# Mutating a minibinder against a RelE/StbE family toxin

The target is a RelE/StbE family addiction module toxin from Bacillota.

Target sequence: MDNQINYAPKAREDLLKIKSYIEEETGDIELAKKTVLDIVTTNDSLSAFPEMGQRLLINMGSKIEYRYLLCHNYLSFYRYLDQTIYIDRILNSRRDYLKILLDEVH

Starting binder: SKIEEVEKVLKEIKEEFKELREKGYEMPVAVLPKGGIFTVFFLVPEKGELKPGELPLNADLVFAKVFEAKSAEEIKKKVKELYEEALKEL

Predicted complex (target, then binder):
């Protein structure tokens, strides 16, 4: 049984930022494209194996399990609900998560 | 297990979010276990941005902290500190 995969707007923005970051750091456009493709290809496996990612521990009354997949240095955070995988964010595992999240504080 | 200890702590501190929740703020605490270390996300979304039970990774945040811990006890202590800080600022 194949599940649908849906990238949230912020996850799509994350992918564009990842591509730009790699281009800026390496000067290698093909490496940037390859890295993004690898992330998407890794996440495509969730269509057949929605629970393959490692579980996050959440305690706010949610019945929804959050999980992540690692590809290169990037974590794709997702949830699985009603035969759909929602990719919510894609973040660098070695970057300061605090800086990324604080840039989103008003 | 360490995982079970963290789940217990998250349940215990849920009641301590009561004052922020009464002001209309959801305050999810999410823990990412990786390599024997817990990365802890303390996230306060903008009012009305979060459906009940959803993690606010896609919401606009008005307060956010991320830290690492090695035990449930460290998580509980730091979360209590952050909760008090958030109350003061919000």
């Amino acid at each position: 049984m194949d599940n649908q995969i849906n990238y949230a707007p912020k996850a799509r923005e994350d992918l564009l930022k990842i591509k730009s970051y790699i281009e800026e750091e390496t000067g290698d456009i093909e490496l940037a494209k390859k890295t993004v493709l690898d992330i998407v290809t890794t996440n495509d496996s969730l269509s057949a194996f929605p629970e393959m990612g490692q579980r996050l521990l959440i305690n706010m009354g949610s019945k929804i399990e959050y999980r992540y997949l690692l590809c290169h240095n990037y974590l794709s955070f997702y949830r699985y609900l009603d035969q759909t995988i929602y990719i919510d964010r894609i973040l660098n595992s070695r970057r300061d998560y605090l800086k990324i999240l604080l840039d989103e504080v008003h | 297990s360490k995982i079970e200890e963290v789940e217990k702590v998250l349940k215990e501190i849920k009641e301590e979010f009561k004052e922020l929740r009464e002001k209309g703020y959801e305050m999810p605490v999410a823990v990412l276990p990786k390599g024997g270390i817990f990365t802890v996300f303390f996230l306060v979304p903008e009012k009305g941005e979060l459906k009940p039970g959803e993690l606010p990774l896609n919401a606009d945040l008005v307060f956010a902290k991320v830290f690492e811990a090695k035990s449930a006890e460290e998580i509980k202590k730091k979360v209590k500190e952050l909760y008090e800080e958030a109350l003061k600022e919000l």

All structures and binding outcomes here are computational predictions, and none has been measured.

1. What happens when the binder's leucine 32 goes to tryptophan and glycine 53 to histidine? Leu32, on the first strand, rests against target Tyr68, while Gly53, in a loop, has no lasting contact. The variant is inferior by the score, so the starting design remains the template, the best design so far. Neither new residue can be placed reliably. Tryptophan may be too bulky here, but either mutation could be responsible.

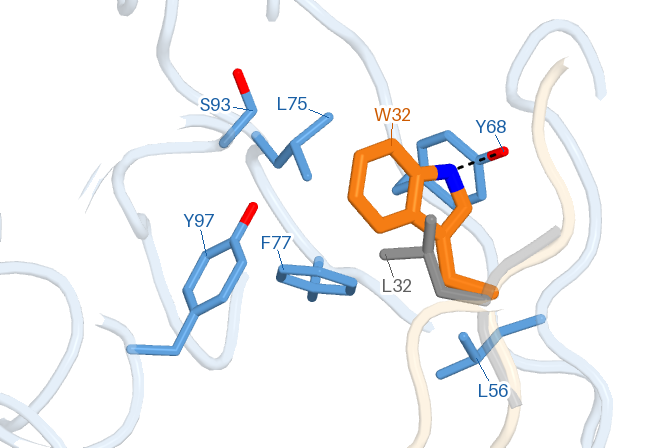
Leucine 32 to tryptophan near target Leu56, Tyr68 and Phe77, with the old side chain gray, the new one orange and target residues blue. Each close-up shows one of several predicted models, with close polar atoms joined by dashes; a bond that most other predictions lack is treated as absent in the text.

2. How does the binder fare with phenylalanine 17 to leucine and asparagine 58 to tryptophan? Both lie in loops, where Phe17 grazes target Met60 and Asn58 has no steady partner. By the score, this variant is inferior. Its bound arrangement is uncertain, and the sparse original contacts do not explain the loss.

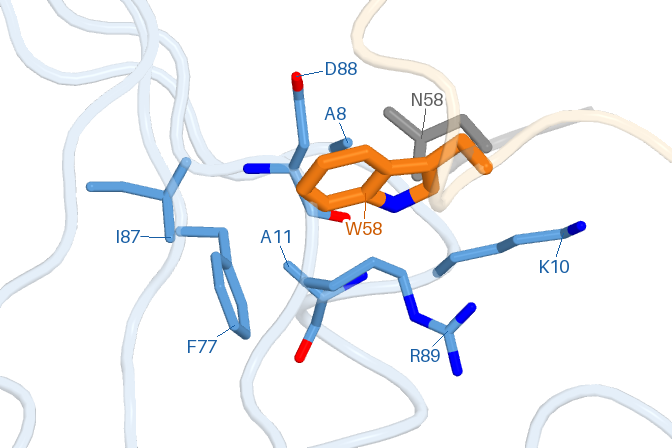
Asparagine 58 to tryptophan, overlaid on the template's pose near target Lys10, Asp88 and Arg89.

3. What follows from valine 31 to lysine with phenylalanine 63 to serine? Binder Val31 lies against target Leu57, and their backbones share a hydrogen bond. Phe63, on the binder's third strand, makes no consistent contact. The pair proves inferior by the score and yields no dependable model of the complex. A charged lysine may be unwelcome beside the target's leucine, though its effect is not isolated.

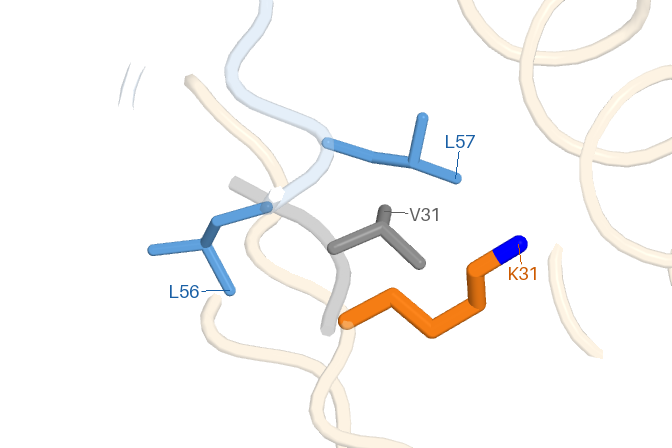
Valine 31 to lysine beside target Leu56 and Leu57.

4. What if phenylalanine 17 to leucine comes with glycine 53 to aspartate? Of these binder loop residues, only Phe17 reaches the target, brushing its Met60. The result is inferior by the score, with no clear docking position. Both variants carrying Leu17 lose ground, which casts suspicion on it without clearing its partners.

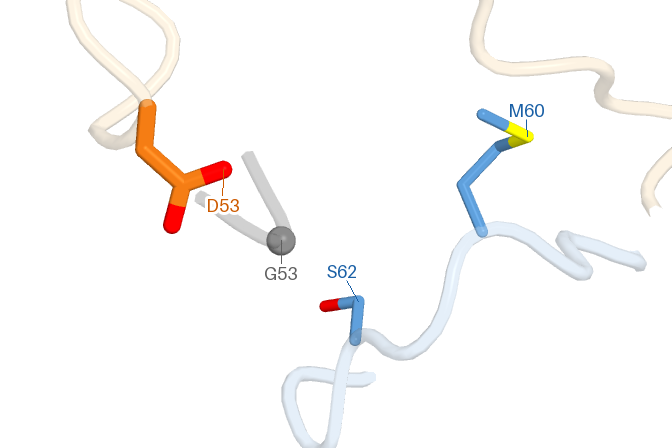
Glycine 53 to aspartate, overlaid on the template's pose near target Met60 and Ser62.

5. How do leucine 32 to tyrosine and leucine 57 to methionine affect the binder? Its Leu32 touches target Tyr68, and its own Leu57, in a loop, has no stable contact. This variant is inferior by the score, and the starting design stays. The new contacts are unresolved, but as with tryptophan, a ring at position 32 may fit poorly.

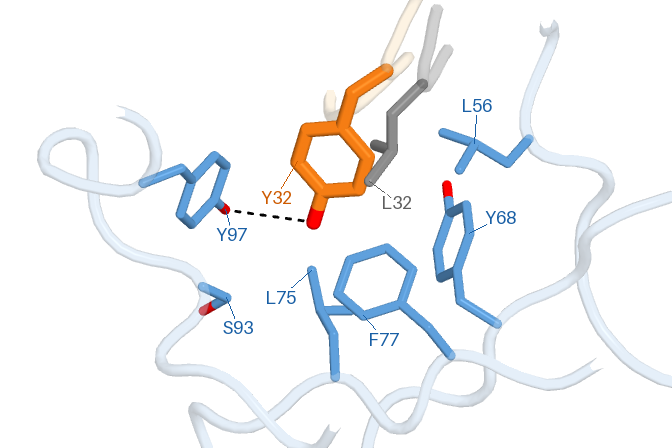
Leucine 32 to tyrosine among target Leu56, Tyr68, Leu75 and Phe77.

6. What comes of leucine 55 to phenylalanine and glutamate 68 to aspartate? The binder's loop residue Leu55 leans on target Tyr66, while its third-strand Glu68 has no regular partner. The variant is far superior by the score and becomes the template. Phe55 meets target Leu56, Tyr66, Phe77 and Asp88, and the binder shifts position. Its Val29 gains a backbone hydrogen bond to target Asn59, and its Ala30 and Leu50 reach target Ile58 and Met60, respectively. Since binder Asp68 remains unengaged, the likelier cause is the ring filling a largely hydrophobic patch, although the mutations are not tested separately.

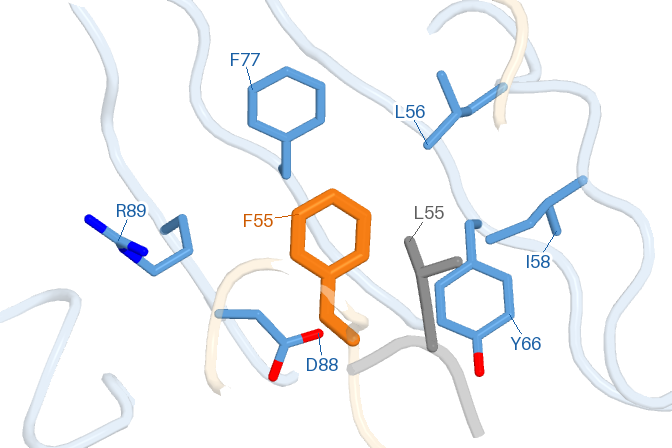
Leucine 55 to phenylalanine among target Leu56, Tyr66, Phe77 and Asp88.

7. What does leucine 32 to phenylalanine do alone? Binder Leu32 now nestles among target Leu56, Tyr68 and Phe77. By the score, the mutation is far inferior. The ring trades target Phe77 for Leu75, and binder Ala30 and Pro56 lose target Ile58. Binder Phe55 leaves target Asp88, gaining contact with target Ile58 and a backbone hydrogen bond to target Tyr66. A rigid ring seems to disturb the surrounding fit, consistent with the tryptophan and tyrosine variants.

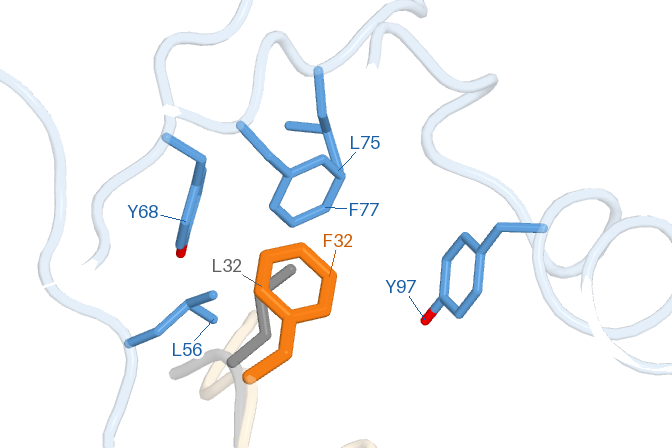
Leucine 32 to phenylalanine among target Leu56, Tyr68, Leu75 and Phe77.

8. What is the effect of aspartate 60 to alanine? Asp60, in a binder loop, forms a salt bridge with target Lys10. The variant is far inferior by the score, and its placement becomes unreliable. Alanine cannot pair with lysine's positive charge, so the bridge probably helps anchor this template's loop.

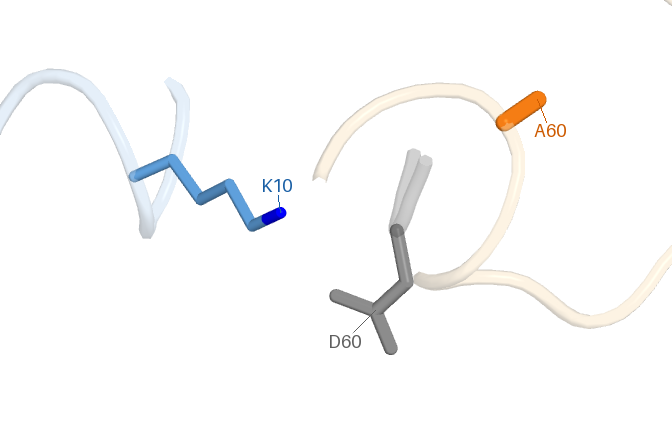
Aspartate 60 to alanine, overlaid on the template's pose beside target Lys10.

9. Where do leucine 10 to glutamine and lysine 65 to isoleucine lead? Leu10, on the binder's first helix, contacts target Leu57, Ile58 and Asn59, whereas Lys65, on its third strand, has no persistent contact. They give a design far inferior by the score, with no trustworthy bound structure. A polar amide in place of a hydrophobic contact is a plausible cause, though Ile65 may contribute.

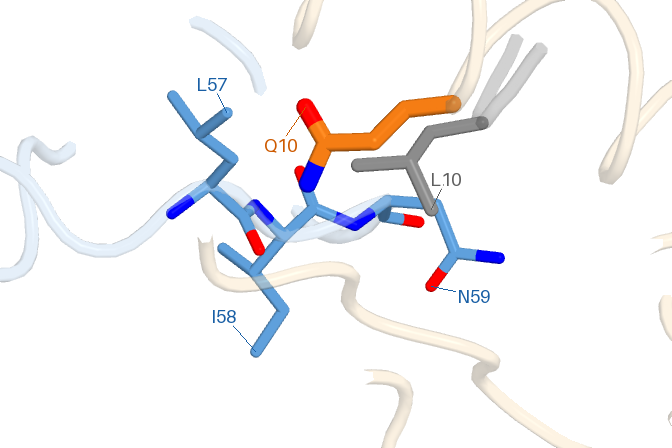
Leucine 10 to glutamine, overlaid on the template's pose near target Leu57, Ile58 and Asn59.

10. How does the binder respond to lysine 34 to leucine and glutamate 54 to isoleucine? Its first-strand Lys34 touches target Leu70, and its loop residue Glu54 skims target Tyr66. The variant is superior by the score, and both mutations carry forward. Leu34 settles against target Leu75, and Ile54 makes a backbone hydrogen bond to target Tyr66. Binder Phe41 moves from target Tyr97 to Leu98 and Leu102, binder Asn58 swaps a hydrogen bond with target Lys10 for one to the backbone of target Asp88, and binder Pro56 loses target Ile58. Nonpolar side chains probably suit this surface better than charges, but neither mutation can claim the gain alone.

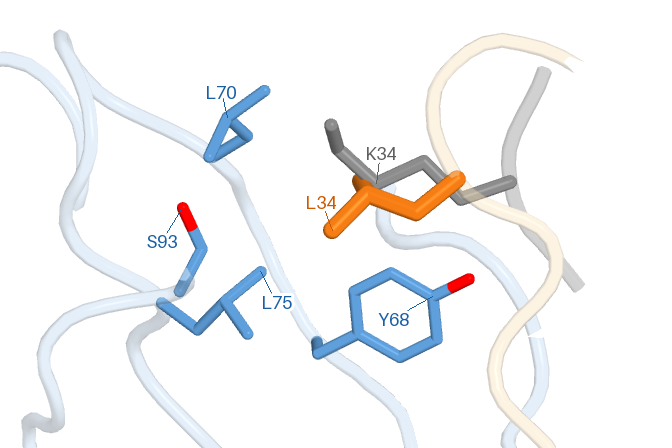
Lysine 34 to leucine near target Tyr68, Leu70 and Leu75.

11. What results from valine 31 to alanine and proline 33 to aspartate? On the binder's first strand, Val31 pairs backbones with target Leu57, while Pro33 touches that leucine and has a backbone hydrogen bond to target Tyr68. Superior by the score, this variant becomes the template. Both hydrogen bonds survive, though position 33 no longer touches the leucine. Binder Leu32 gains target Leu75 and binder Pro56 regains target Ile58, while binder Asn58 loses a hydrogen bond to target Arg89. One or both mutations may let the strand seat more snugly.

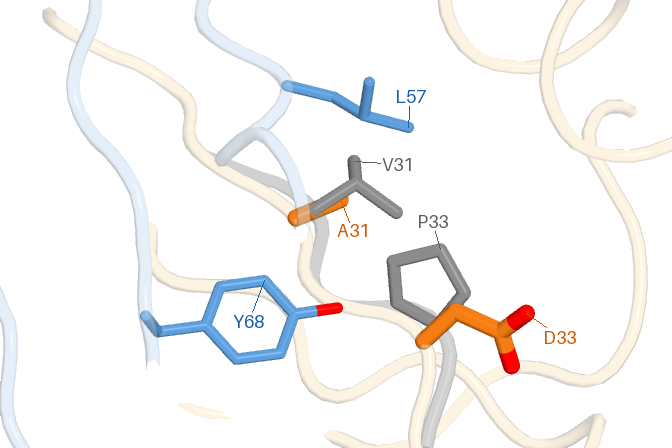
Proline 33 to aspartate and valine 31 to alanine beside target Leu57 and Tyr68.

12. What does alanine 30 to leucine do by itself? Ala30, on the same binder strand, faces target Leu56 and Ile58. The mutation is superior by the score and joins the template. Leu30 keeps the same partners, while binder Pro56 loses target Met60. With no new partner to explain the gain, the longer side chain presumably fills the existing hydrophobic space more fully.

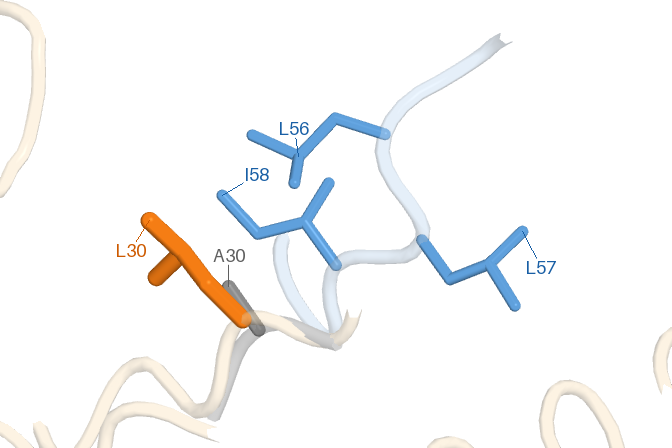
Alanine 30 to leucine beside target Leu56, Leu57 and Ile58.

13. What happens with alanine 31 to tyrosine and leucine 57 to aspartate? Both binder residues make backbone hydrogen bonds, Ala31 to target Leu57 and binder Leu57 to target Arg89. The combination is far inferior by the score and cannot be positioned with confidence. Tyrosine may crowd the paired backbones, or aspartate may reshape the loop.

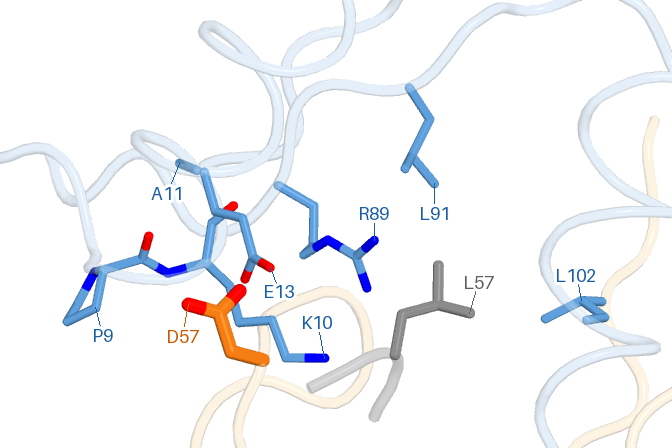
Binder leucine 57 to aspartate, overlaid on the template's pose near target Lys10, Arg89 and Leu91.

14. How do leucine 30 to phenylalanine and phenylalanine 41 to leucine fare? Binder Leu30 contacts target Leu56 and Ile58, and Phe41, on the binder's second strand, spans target Leu98 and Leu102. By the score, the exchange is inferior. Phe30 keeps both partners, but Leu41 retains only Leu102. Binder Leu32 and Leu34 lose target Leu75, although binder Val66 gains target Arg95. Leucine may be too small at 41, or the ring at 30 may displace its strand.

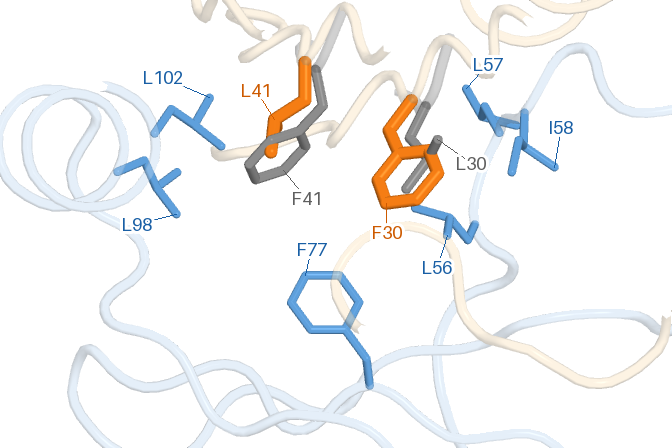
Leucine 30 to phenylalanine and phenylalanine 41 to leucine, with target Leu56, Ile58, Leu98 and Leu102.

15. What follows from glutamate 7 to phenylalanine and isoleucine 54 to valine? Glu7, on the binder's first helix, forms a salt bridge with target Arg55 and touches target Leu57. Binder Ile54 by now only grazes target Tyr66. The variant comes out far inferior by the score, with its contacts undetermined. Losing the charge pair is the likelier cause, though valine's share is unknown.

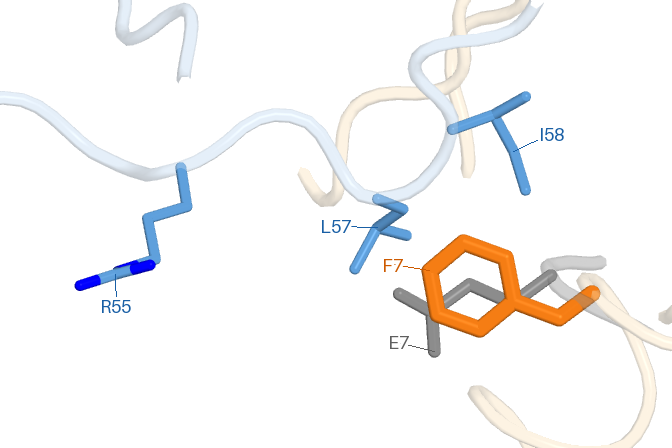
Glutamate 7 to phenylalanine near target Arg55, Leu57 and Ile58.

16. What if leucine 57 goes to serine and valine 62 to methionine? Binder Leu57 has its backbone hydrogen bond to target Arg89, and third-strand Val62 lightly brushes target Val105 and His106. This design is far inferior by the score. Ser57 scarcely reaches Arg89, and Met62 finds no steady partner. Binder Leu32, Asn58 and Ala64 also lose their respective links to target Leu75, Asp88 and Leu102. The leucine side chain may hold the loop in shape for backbone bonding, but methionine could also be at fault.

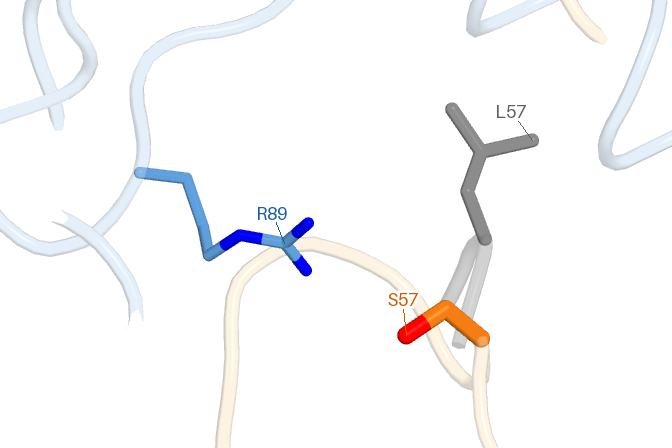
Binder leucine 57 to serine beside target Arg89, with the template overlaid on the variant's pose.

17. What comes of lysine 14 to arginine with leucine 57 to glutamate? Lys14, on the binder's first helix, lies against target Asn59, and binder Leu57 bonds through its backbone to target Arg89. The pair is far inferior by the score, leaving no convincing bound arrangement. As with aspartate, an acid near Arg89 brings no evident benefit, perhaps because the loop depends on leucine's shape. Arginine's effect cannot be separated out.

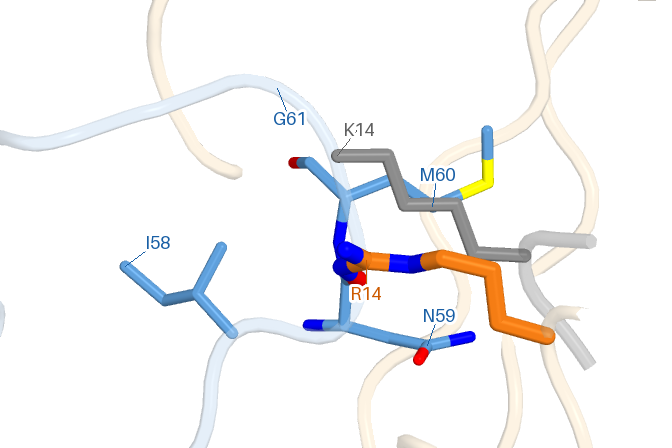
Lysine 14 to arginine near target Ile58, Asn59 and Met60.

18. How does the binder fare with alanine 31 to tyrosine and valine 66 to tryptophan? Its Ala31 pairs backbones with target Leu57, and its third-strand Val66 sits against Leu98, Lys99 and Leu102 on a target helix. By the score, the variant is far inferior, and the template stands. The new contacts cannot be read reliably, but either large ring could overfill a site suited to a small side chain.

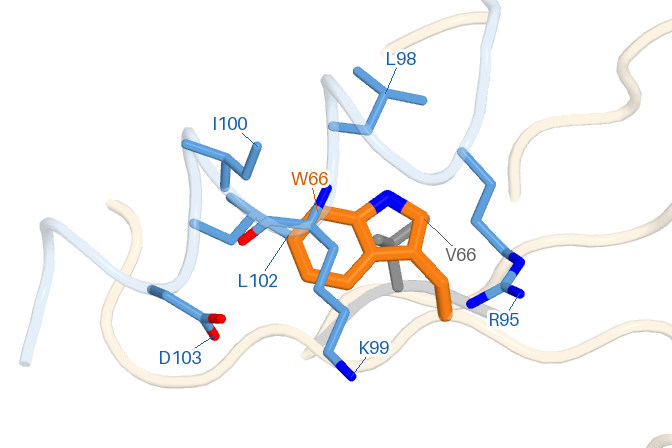
Valine 66 to tryptophan, overlaid on the template's pose near target Leu98, Lys99 and Leu102.

The best design is variant 12, which is far superior to the start by the score and has a confidently predicted interface. It carries Leu30, Ala31, Asp33, Leu34, Ile54, Phe55 and Asp68.

Final binder: SKIEEVEKVLKEIKEEFKELREKGYEMPVLALDLGGIFTVFFLVPEKGELKPGIFPLNADLVFAKVFDAKSAEEIKKKVKELYEEALKEL

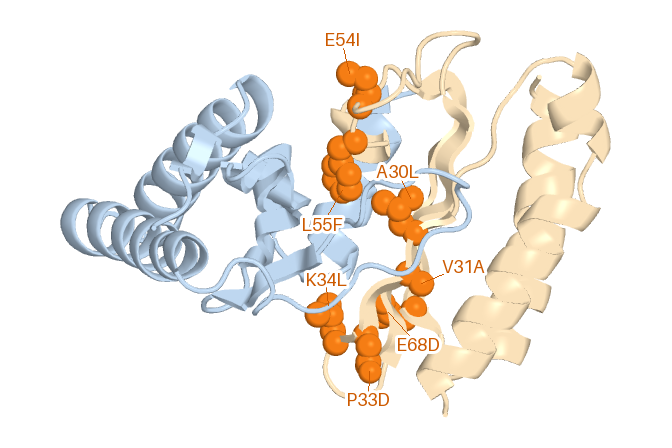
The whole final complex, with the target pale blue, the binder pale orange and side chains that differ from the start as orange spheres.

The predictions favor a binder whose first strand makes backbone hydrogen bonds from positions 29, 31 and 33 to target Asn59, Leu57 and Tyr68. Leucines at binder positions 30, 32 and 34 cover the hydrophobic surface around target Leu56, Ile58 and Leu75, and a small residue appears to suit position 31. Rings are favored at binder position 55, against target Tyr66 and Phe77, and probably at 41, which joins the binder's compact Val66 on target Leu98 and Leu102.

Around this core, the predictions favor keeping binder Leu10 and Leu57, along with acids at 7 and 60, the first paired with target Arg55 and the second, in an earlier template, with target Lys10. They disfavor rings at binder position 32, bulky residues at 31 or 66, and polar replacements at 10 or 57. The preferences for binder Leu30, Leu32 and Asp60 rest on single mutations, while the others are inferred from paired mutations and modelled contacts.